# Antibody Fv design against a Coriobacteriia TetR-family regulator

The binder covered a mostly helical surface of a TetR-family transcriptional regulator from Coriobacteriia, where alanines and leucines lay among charged side chains. All structures and binding effects here were calculated and would still need testing in the laboratory.

Target sequence: MTAVQSSSREKILAAARNEFWKHGFEKASLRTIAQQTHMTTGAIYGYFTSKQALFDALVEPAAAGLLALFEKAQEDFYALSPDKQGMEAMLDYTLAVSKRITEALYANRDSFLLVLEKAGGTPWENYVDRFVEIEVKSTAEYIEICNARSNESMSPISGILAHALARSYFSCVFEIFYNEPDEGIAATYIQELVYFYHSGYASLFDKLRS

Starting Fv: VH: QVQLVQSGAEVKKPGSSVKVSCKASGYTLTSNAVHWVRQAPGQGLEWMGWIHLVYNYPQYNEKFKGRVTITADKSTSTAYMELSSLRSEDTAVYYCARFDRPPYYWGQGTTVTVSS VL: DIQMTQSPSSLSASVGDRVTITCKASQNEFSAFAWYQQKPGKAPKSLISSTSILVSGVPSRFSGSGSGTDFTLTISSLQPEDFATYFCQQNALFSMTFGQGTKVEIK

Co-folded model of the target and the binder:
């Protein structure tokens, strides 16, 4: 262990992680964290301006990083050659992205469990909704691009259905993550989930074609 | 039109650091990723890393980890690249660029000269 | 890590010649390929994106193609303003790499 991990800041973060995990954000006590680190609450304020700032320090690097990776993957898809933007190529692309997302989730498992389970009362409370919003937008863009290229004539997917499908997919991904501590096993399950949803989307898009 | 405007040229001594800025602007900013690329005199292009402007989330080419820090200020749509412990071989033109969706855009470049 | 091998490193050609520059990637899973022209003292200029899409304002004598791991830039009839250095780029899902460049010189 390095000296950085035993600094006062790192001791506060370790105690805070335990307190947030035990009680959630809203019920966590700065006083209890101060006691566990043998500090005053005033001394903790020397390192972190608020309870929110302390929670953010624990989760934001992992949580914001995953959103950034997911958005980048959605954008990079459209830079591929047009013949690699079809439905069949999208499966292989989605499998590669999901593998990277799974690796990031498990590299920071404690932080993601906090943001997913213990973030009530913070801006992170609806973290999964951020992924849903990105996916709904990307699905709508995909249909528009396909139609603009004259490859297909697809009717728009309804906003309600697009949101429901995206919500159900990410709910399943995070359900697997919650319940499976082994990354290798979780990756297998998520890969099968990707195949399931891709096949469903392929069938749906066939039906939307005139 | 998307523009990437970089800070001016720098002359630095060995052992110091340099911080180059890149302000993104334009009517259709659809991507939040800014990349940094350098080119030493007479050499090719070398990718250094990228940052997500909104989430302030950088990723680095492993070659540069430890000496390069890439940051962002989302309120001004500006990315920064700081290179520390400068050596003469760090003399190069440093570019910011956008590569996520075509069309691709490059900043004008910032010449950094490291000399005693 | 993905590697890009660009060839040739230089070539001499005359105005009117057909010029072909190649890049070979060590892998091509989910990669966007682009080509750039760079003149001395200037930033690179985009020519081709998404393997084969000509950038707006670039003359039609430039074309790009590729499949698998092999990519080409073709200049069908070289003009005096085309003497420059050309770079390929691979923007993969998790990494980015440039070819070392091809200097095109007047014969």

HC and LC denote the binder's heavy and light chains, each numbered sequentially. Every step was made on, and compared with, the best design so far, called the template.

## Step 1

HC Ala33Ile/Tyr57Phe was predicted to strengthen binding and became the template. In CDR-H1, HC Ile33 reached target Lys72, which the alanine had not steadily touched. In CDR-H2, HC Phe57 kept the tyrosine's contacts with target Gly65, Ala68 and Leu69, a nonpolar patch with little apparent use for a hydroxyl. Target Glu75 also exchanged a salt bridge with HC Arg101 for a hydrogen bond with HC His35. Either change could have supplied the benefit.

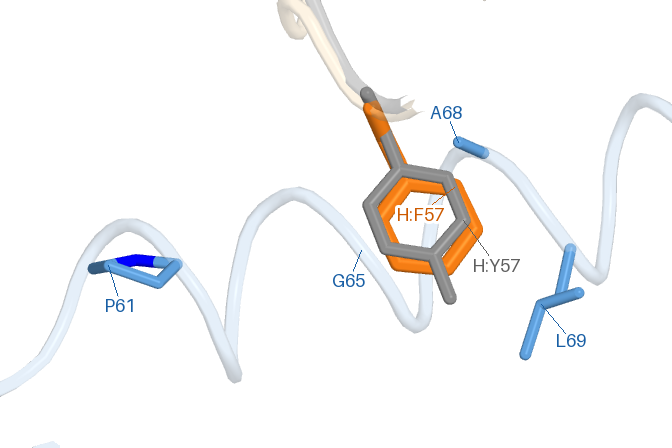
HC Tyr57Phe beside target Gly65, Ala68 and Leu69, with the old side chain gray, the new one orange and target residues blue. These views use one predicted model apiece and draw its polar contacts as dashes; only those that persist from model to model count as bonds in the text.

## Step 2

HC Tyr55Asn with LC Phe94Leu gave a much poorer predicted binder. In CDR-H2, HC Asn55 hydrogen-bonded to the backbone of target Ala64 but lost the ring's contacts with Leu67 and Ala68. In CDR-L3, LC Phe94 had touched target Leu69, Lys72, Ala73, Asp76 and Arg100, whereas leucine kept only Arg100. New hydrogen bonds apparently could not replace two broad aromatic surfaces.

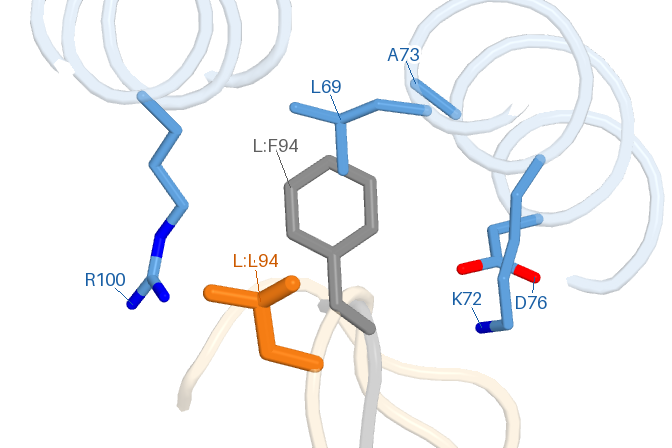
LC Phe94Leu with target Leu69, Lys72, Ala73, Asp76 and Arg100.

## Step 3

LC Phe30Tyr/Ala32Pro, both in CDR-L1, left predicted binding essentially unchanged, so the template stayed. LC Tyr30 held target Asp92 and Ala96 but lost Tyr93, while LC Pro32 added target Asp76 to the alanine's contacts with Ala79 and Leu80. Gains and losses may have balanced.

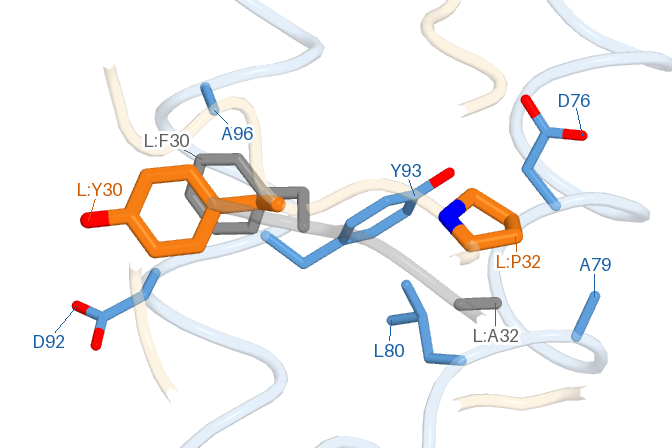
LC Phe30Tyr/Ala32Pro with target Asp76, Ala79, Leu80, Asp92, Tyr93 and Ala96.

## Step 4

HC Gln59Arg with LC Phe94Tyr was predicted to be harmful. In CDR-H2, HC Arg59 only grazed target Leu69, against which the glutamine had rested. LC Tyr94 lost target Ala73 and the backbone hydrogen bond to Asp76, hinting that even an added hydroxyl could shift this ring.

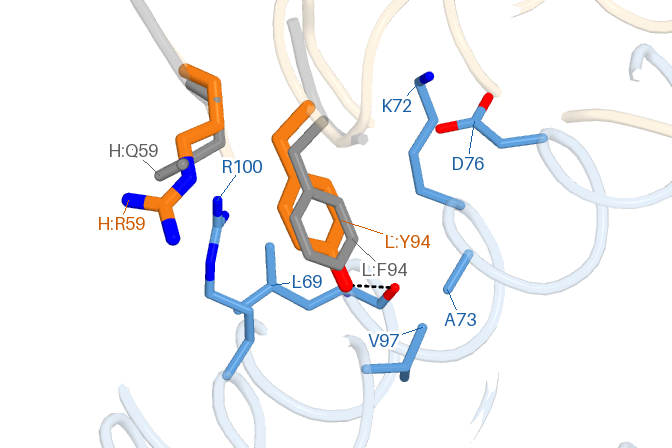
LC Phe94Tyr and HC Gln59Arg with target Leu69, Lys72, Ala73, Asp76 and Arg100.

## Step 5

Predicted binding was sharply reduced by HC Ser31Pro/Phe57Leu. HC Leu57 lay against target Ala64 and Gly65, giving up Ala68 and Leu69, which a flat ring probably covered more easily. HC position 31 made only glancing contacts before and after, although proline might have strained CDR-H1.

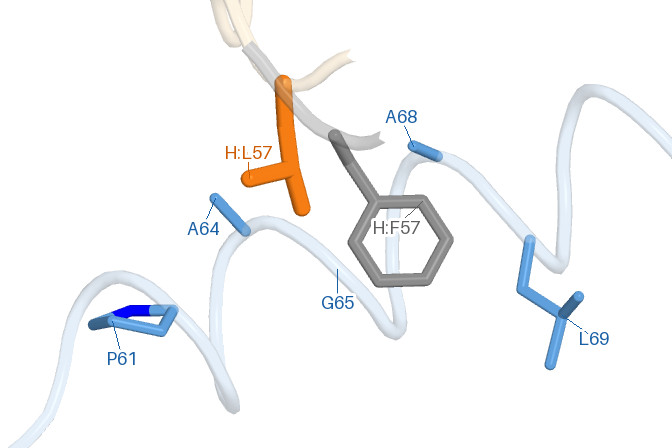
HC Phe57Leu with target Ala64, Gly65, Ala68 and Leu69.

## Step 6

HC Leu29Gly/Arg101Asn was predicted to be harmless but offered no gain and was not kept. HC position 29 had no steady target contact in either form. In CDR-H3, HC Asn101 lost the arginine's salt bridge to target Glu141 and most of its contact with Tyr78, suggesting that these contributed little.

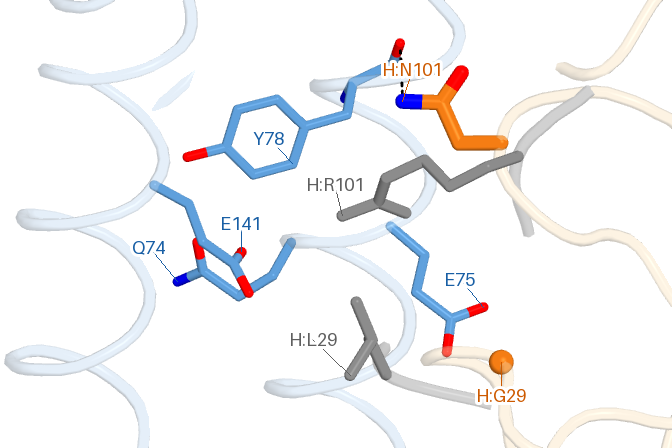
HC Arg101Asn/Leu29Gly with target Glu75, Tyr78 and Glu141.

## Step 7

With HC Tyr55Phe/Phe99Ile, predicted binding was about unchanged, and the template stood. HC Phe55 covered target Ala64, Leu67 and Ala68 just as tyrosine had, so the ring seemed to matter more than the hydroxyl. In CDR-H3, HC Ile99 gave up only a faint contact with target Glu75.

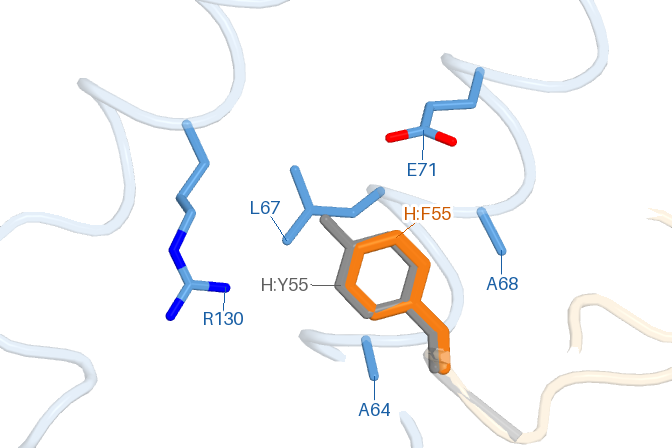
HC Tyr55Phe with target Ala64, Leu67 and Ala68.

## Step 8

HC Phe57Tyr with LC Leu93Tyr was predicted to weaken binding. The reversion at HC 57 preserved its contacts. In CDR-L3, LC Leu93 had nestled against target Tyr93, Ala96 and Val97. Its replacement lost target Tyr93, reached Arg100 and hydrogen-bonded to the backbone of Ala96 and Val97. This nonpolar patch may have suited leucine better, though the reversion could share the cost.

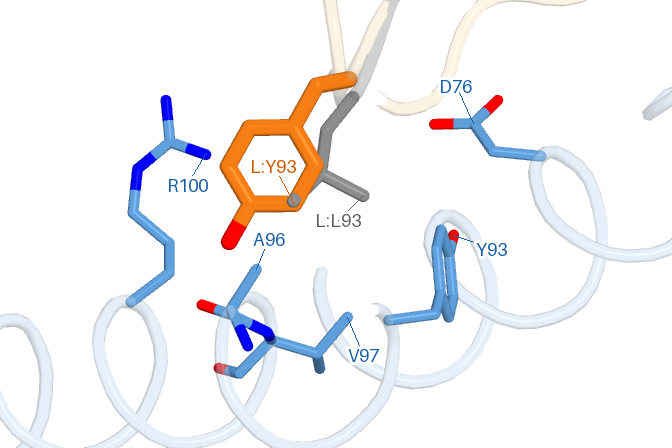
LC Leu93Tyr with target Tyr93, Ala96, Val97 and Arg100.

## Step 9

HC Ile33Phe/Phe57Tyr made no clear difference to predicted binding and was set aside. HC Phe33 extended the isoleucine's contact with target Lys72 to Glu71 and Glu75, while HC His35 lost its hydrogen bond to Glu75. HC Tyr57 again matched the phenylalanine's contacts, so either ring appeared workable there.

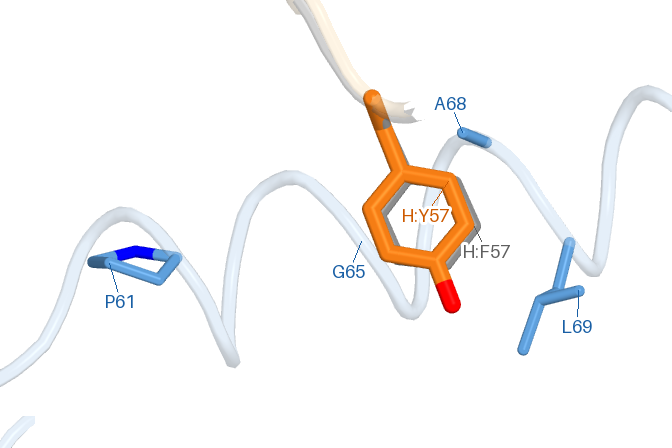
HC Phe57Tyr with target Gly65, Ala68 and Leu69.

## Step 10

HC His35Trp with LC Ala92Arg produced a poorer predicted binder. In CDR-H1, HC Trp35 leaned on target Lys72 in place of the histidine's hydrogen bond to Glu75. In CDR-L3, LC Arg92 lost the alanine's slight contact with target Asp76 and formed no salt bridge. Because that hydrogen bond had also vanished in harmless steps, added bulk was a likelier cause.

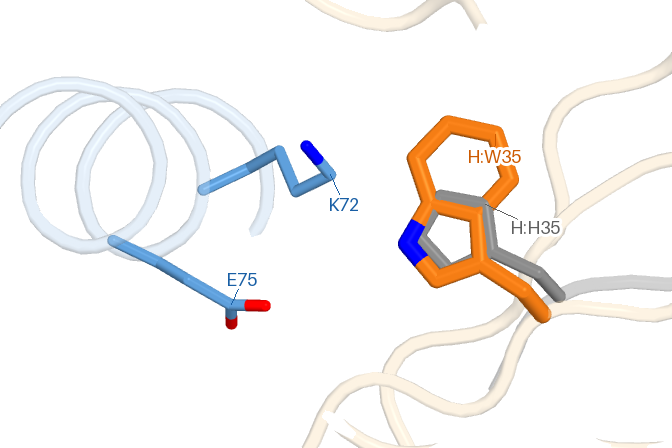
HC His35Trp with target Lys72 and Glu75.

## Step 11

HC Tyr55Ala/Phe57Gln reduced predicted binding. HC Ala55 retained only target Ala64, and HC Gln57 shifted toward Pro61, Ala64 and Gly65. Neither reached target Leu67, Ala68 or Leu69, so removing both rings probably cost nonpolar packing along this helix.

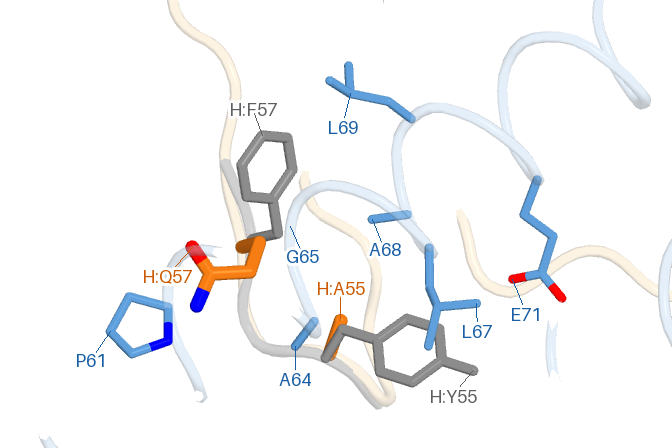
HC Tyr55Ala/Phe57Gln with target Pro61, Ala64, Gly65, Leu67, Ala68 and Leu69.

## Step 12

HC Phe57Pro with LC Ser50Thr was predicted to be very harmful. HC Pro57 touched only target Gly65, losing Ala68 and Leu69. In CDR-L2, LC Ser50 had hydrogen-bonded to the backbone of target Ala79 and Leu80, where a helix gave way to a loop. Threonine merely rested against them, perhaps because its methyl group displaced the hydroxyl.

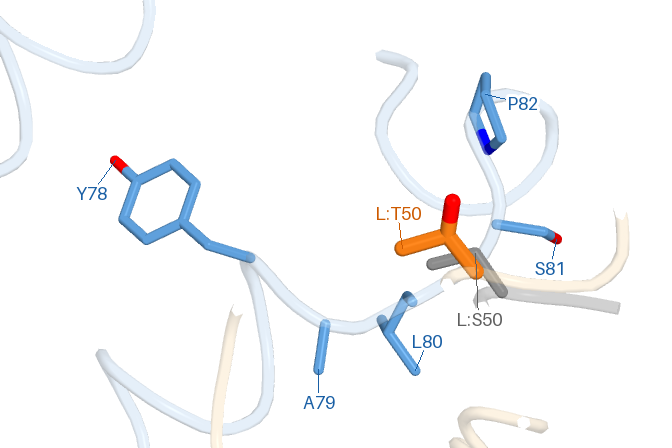
LC Ser50Thr with target Ala79, Leu80 and Ser81.

## Step 13

LC Ala32Tyr/Leu93Ser was predicted to weaken binding greatly. LC Ser93, small and polar, abandoned target Tyr93, Ala96 and Val97 and only brushed Arg100. LC Tyr32 touched target Ala79 and Leu80 as alanine had, but may have crowded its neighbors, since LC Ser50 and Asn91 each lost a hydrogen bond.

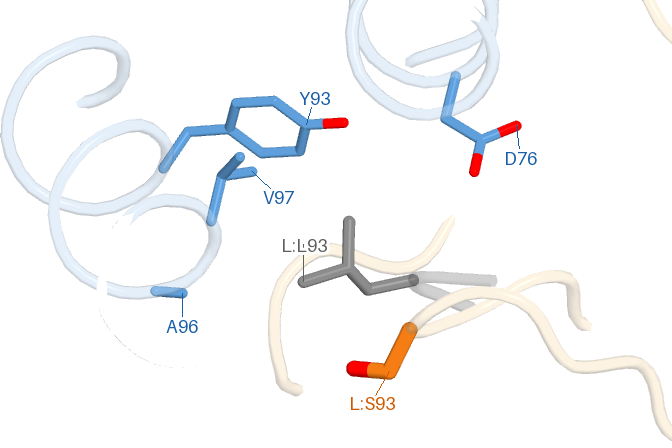
LC Leu93Ser with target Tyr93, Ala96 and Val97.

## Step 14

After HC Asp100Arg with LC Ser50Ile, predicted binding was reduced. In CDR-H3, HC Arg100 kept the contact with target Glu75 and added Tyr78 and a salt bridge to Glu141, a seemingly better charge match. However, LC Ile50 had no hydroxyl for the backbone of target Ala79 and Leu80 and moved onto Ser81 and Pro82. The lost hydrogen bonds may have outweighed the new charge pair.

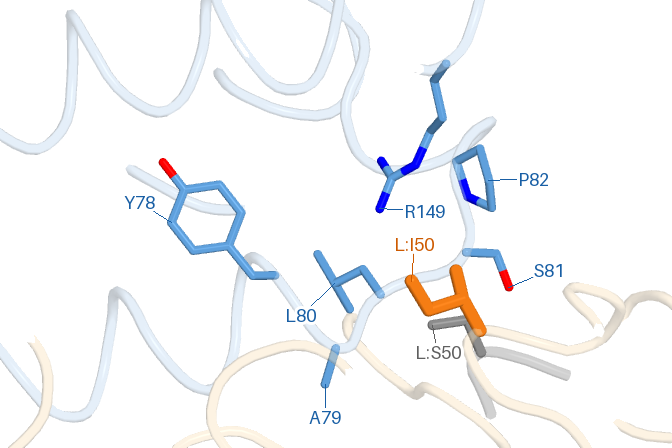
LC Ser50Ile with target Ala79, Leu80, Ser81 and Pro82.

## Step 15

HC Tyr55Val with LC Phe30Asn yielded a poorer predicted binder. HC Val55 kept target Ala64 but lost Leu67 and Ala68. LC Asn30 kept target Tyr93 but lost Asp92 and Ala96. Both side chains were probably too small to span what the rings had covered.

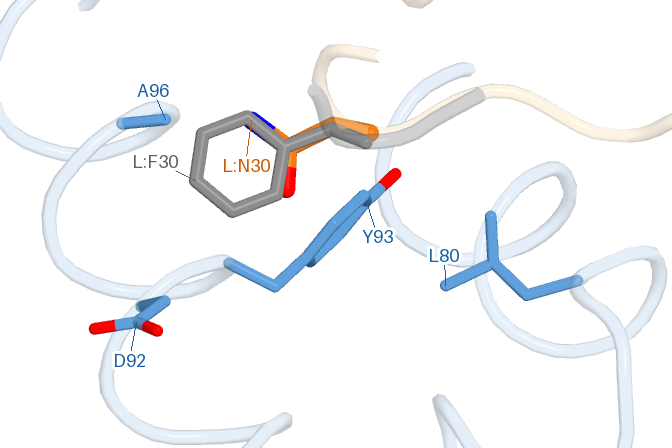
LC Phe30Asn with target Asp92, Tyr93 and Ala96.

## Step 16

HC Ser31Asn with LC Ala92Gln improved predicted binding and became the template. The longer HC Asn31 hydrogen-bonded to target Glu75, which serine had only grazed. LC Gln92, like alanine, hardly met target Asp76. Nearby, LC Phe30 traded target Asp92 for Leu80, and LC Ser31 gained backbone hydrogen bonds with target Ser81. The gain could have come from either chain.

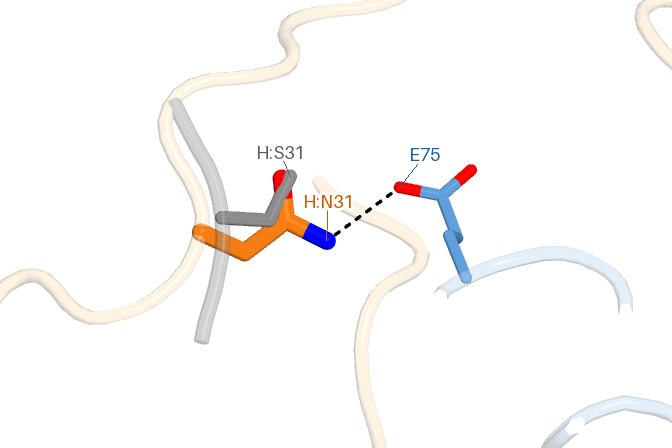
HC Ser31Asn with target Glu75.

## Step 17

HC Asn31Tyr with LC Ala32Trp was predicted to be strongly harmful. HC Tyr31 lay against target Gln74 and Glu75 without the asparagine's hydrogen bond. LC Trp32 kept target Ala79 and Leu80 and added a hydrogen bond to Asp76. Its bulk may have displaced CDR-L1, however, as LC Phe30 left target Leu80 and LC Ser31 lost its backbone-to-backbone bond with target Ser81.

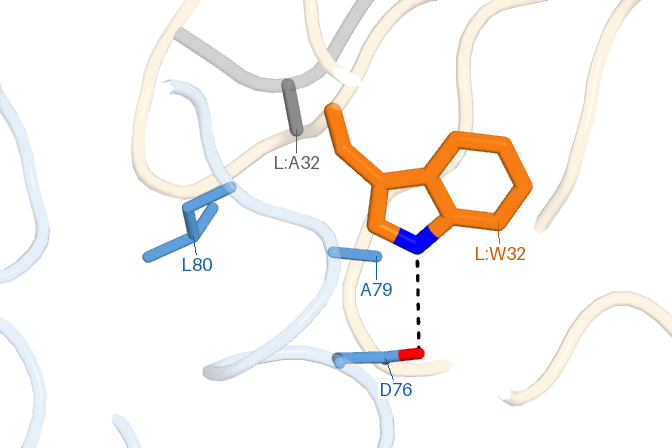
LC Ala32Trp with target Asp76, Ala79 and Leu80.

## Final design and target preferences

The template from step 16 was the best overall, carrying HC Ser31Asn/Ala33Ile/Tyr57Phe and LC Ala92Gln. It was a far better predicted binder than the starting Fv, with a confidently modelled interface.

Final Fv: VH: QVQLVQSGAEVKKPGSSVKVSCKASGYTLTNNIVHWVRQAPGQGLEWMGWIHLVYNFPQYNEKFKGRVTITADKSTSTAYMELSSLRSEDTAVYYCARFDRPPYYWGQGTTVTVSS VL: DIQMTQSPSSLSASVGDRVTITCKASQNEFSAFAWYQQKPGKAPKSLISSTSILVSGVPSRFSGSGSGTDFTLTISSLQPEDFATYFCQQNQLFSMTFGQGTKVEIK

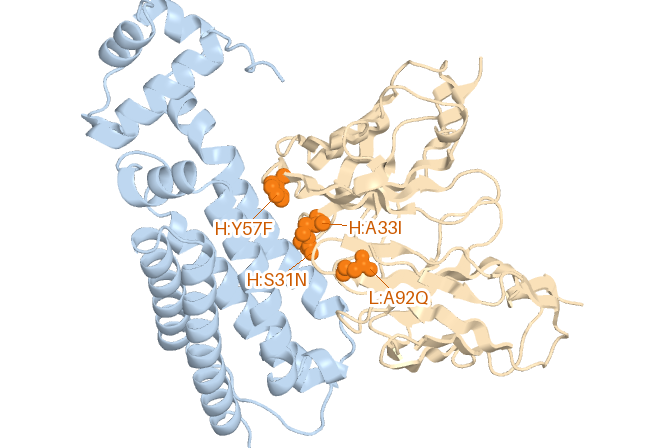
The final complex, with the target pale blue, the binder pale orange and side chains differing from the start as orange spheres.

Because changes came in pairs, preferences at single positions remained inferences. The predictions favored aromatic rings at HC 55 and 57 over the helix from target Ala64 to Leu69, phenylalanine at LC 94 between target Leu69 and Arg100, and leucine at LC 93 against target Tyr93, Ala96 and Val97. They also favored a ring at LC 30 and a sizeable nonpolar residue at HC 33 beside target Lys72.

Among polar contacts, the predictions favored asparagine at HC 31 for target Glu75 and serine at LC 50 for the backbone around target Leu80, while the salt bridge to target Glu141 appeared dispensable. They argued against removing the interface rings, branching the side chain at LC 50, or placing large aromatics at LC 32 or HC 35.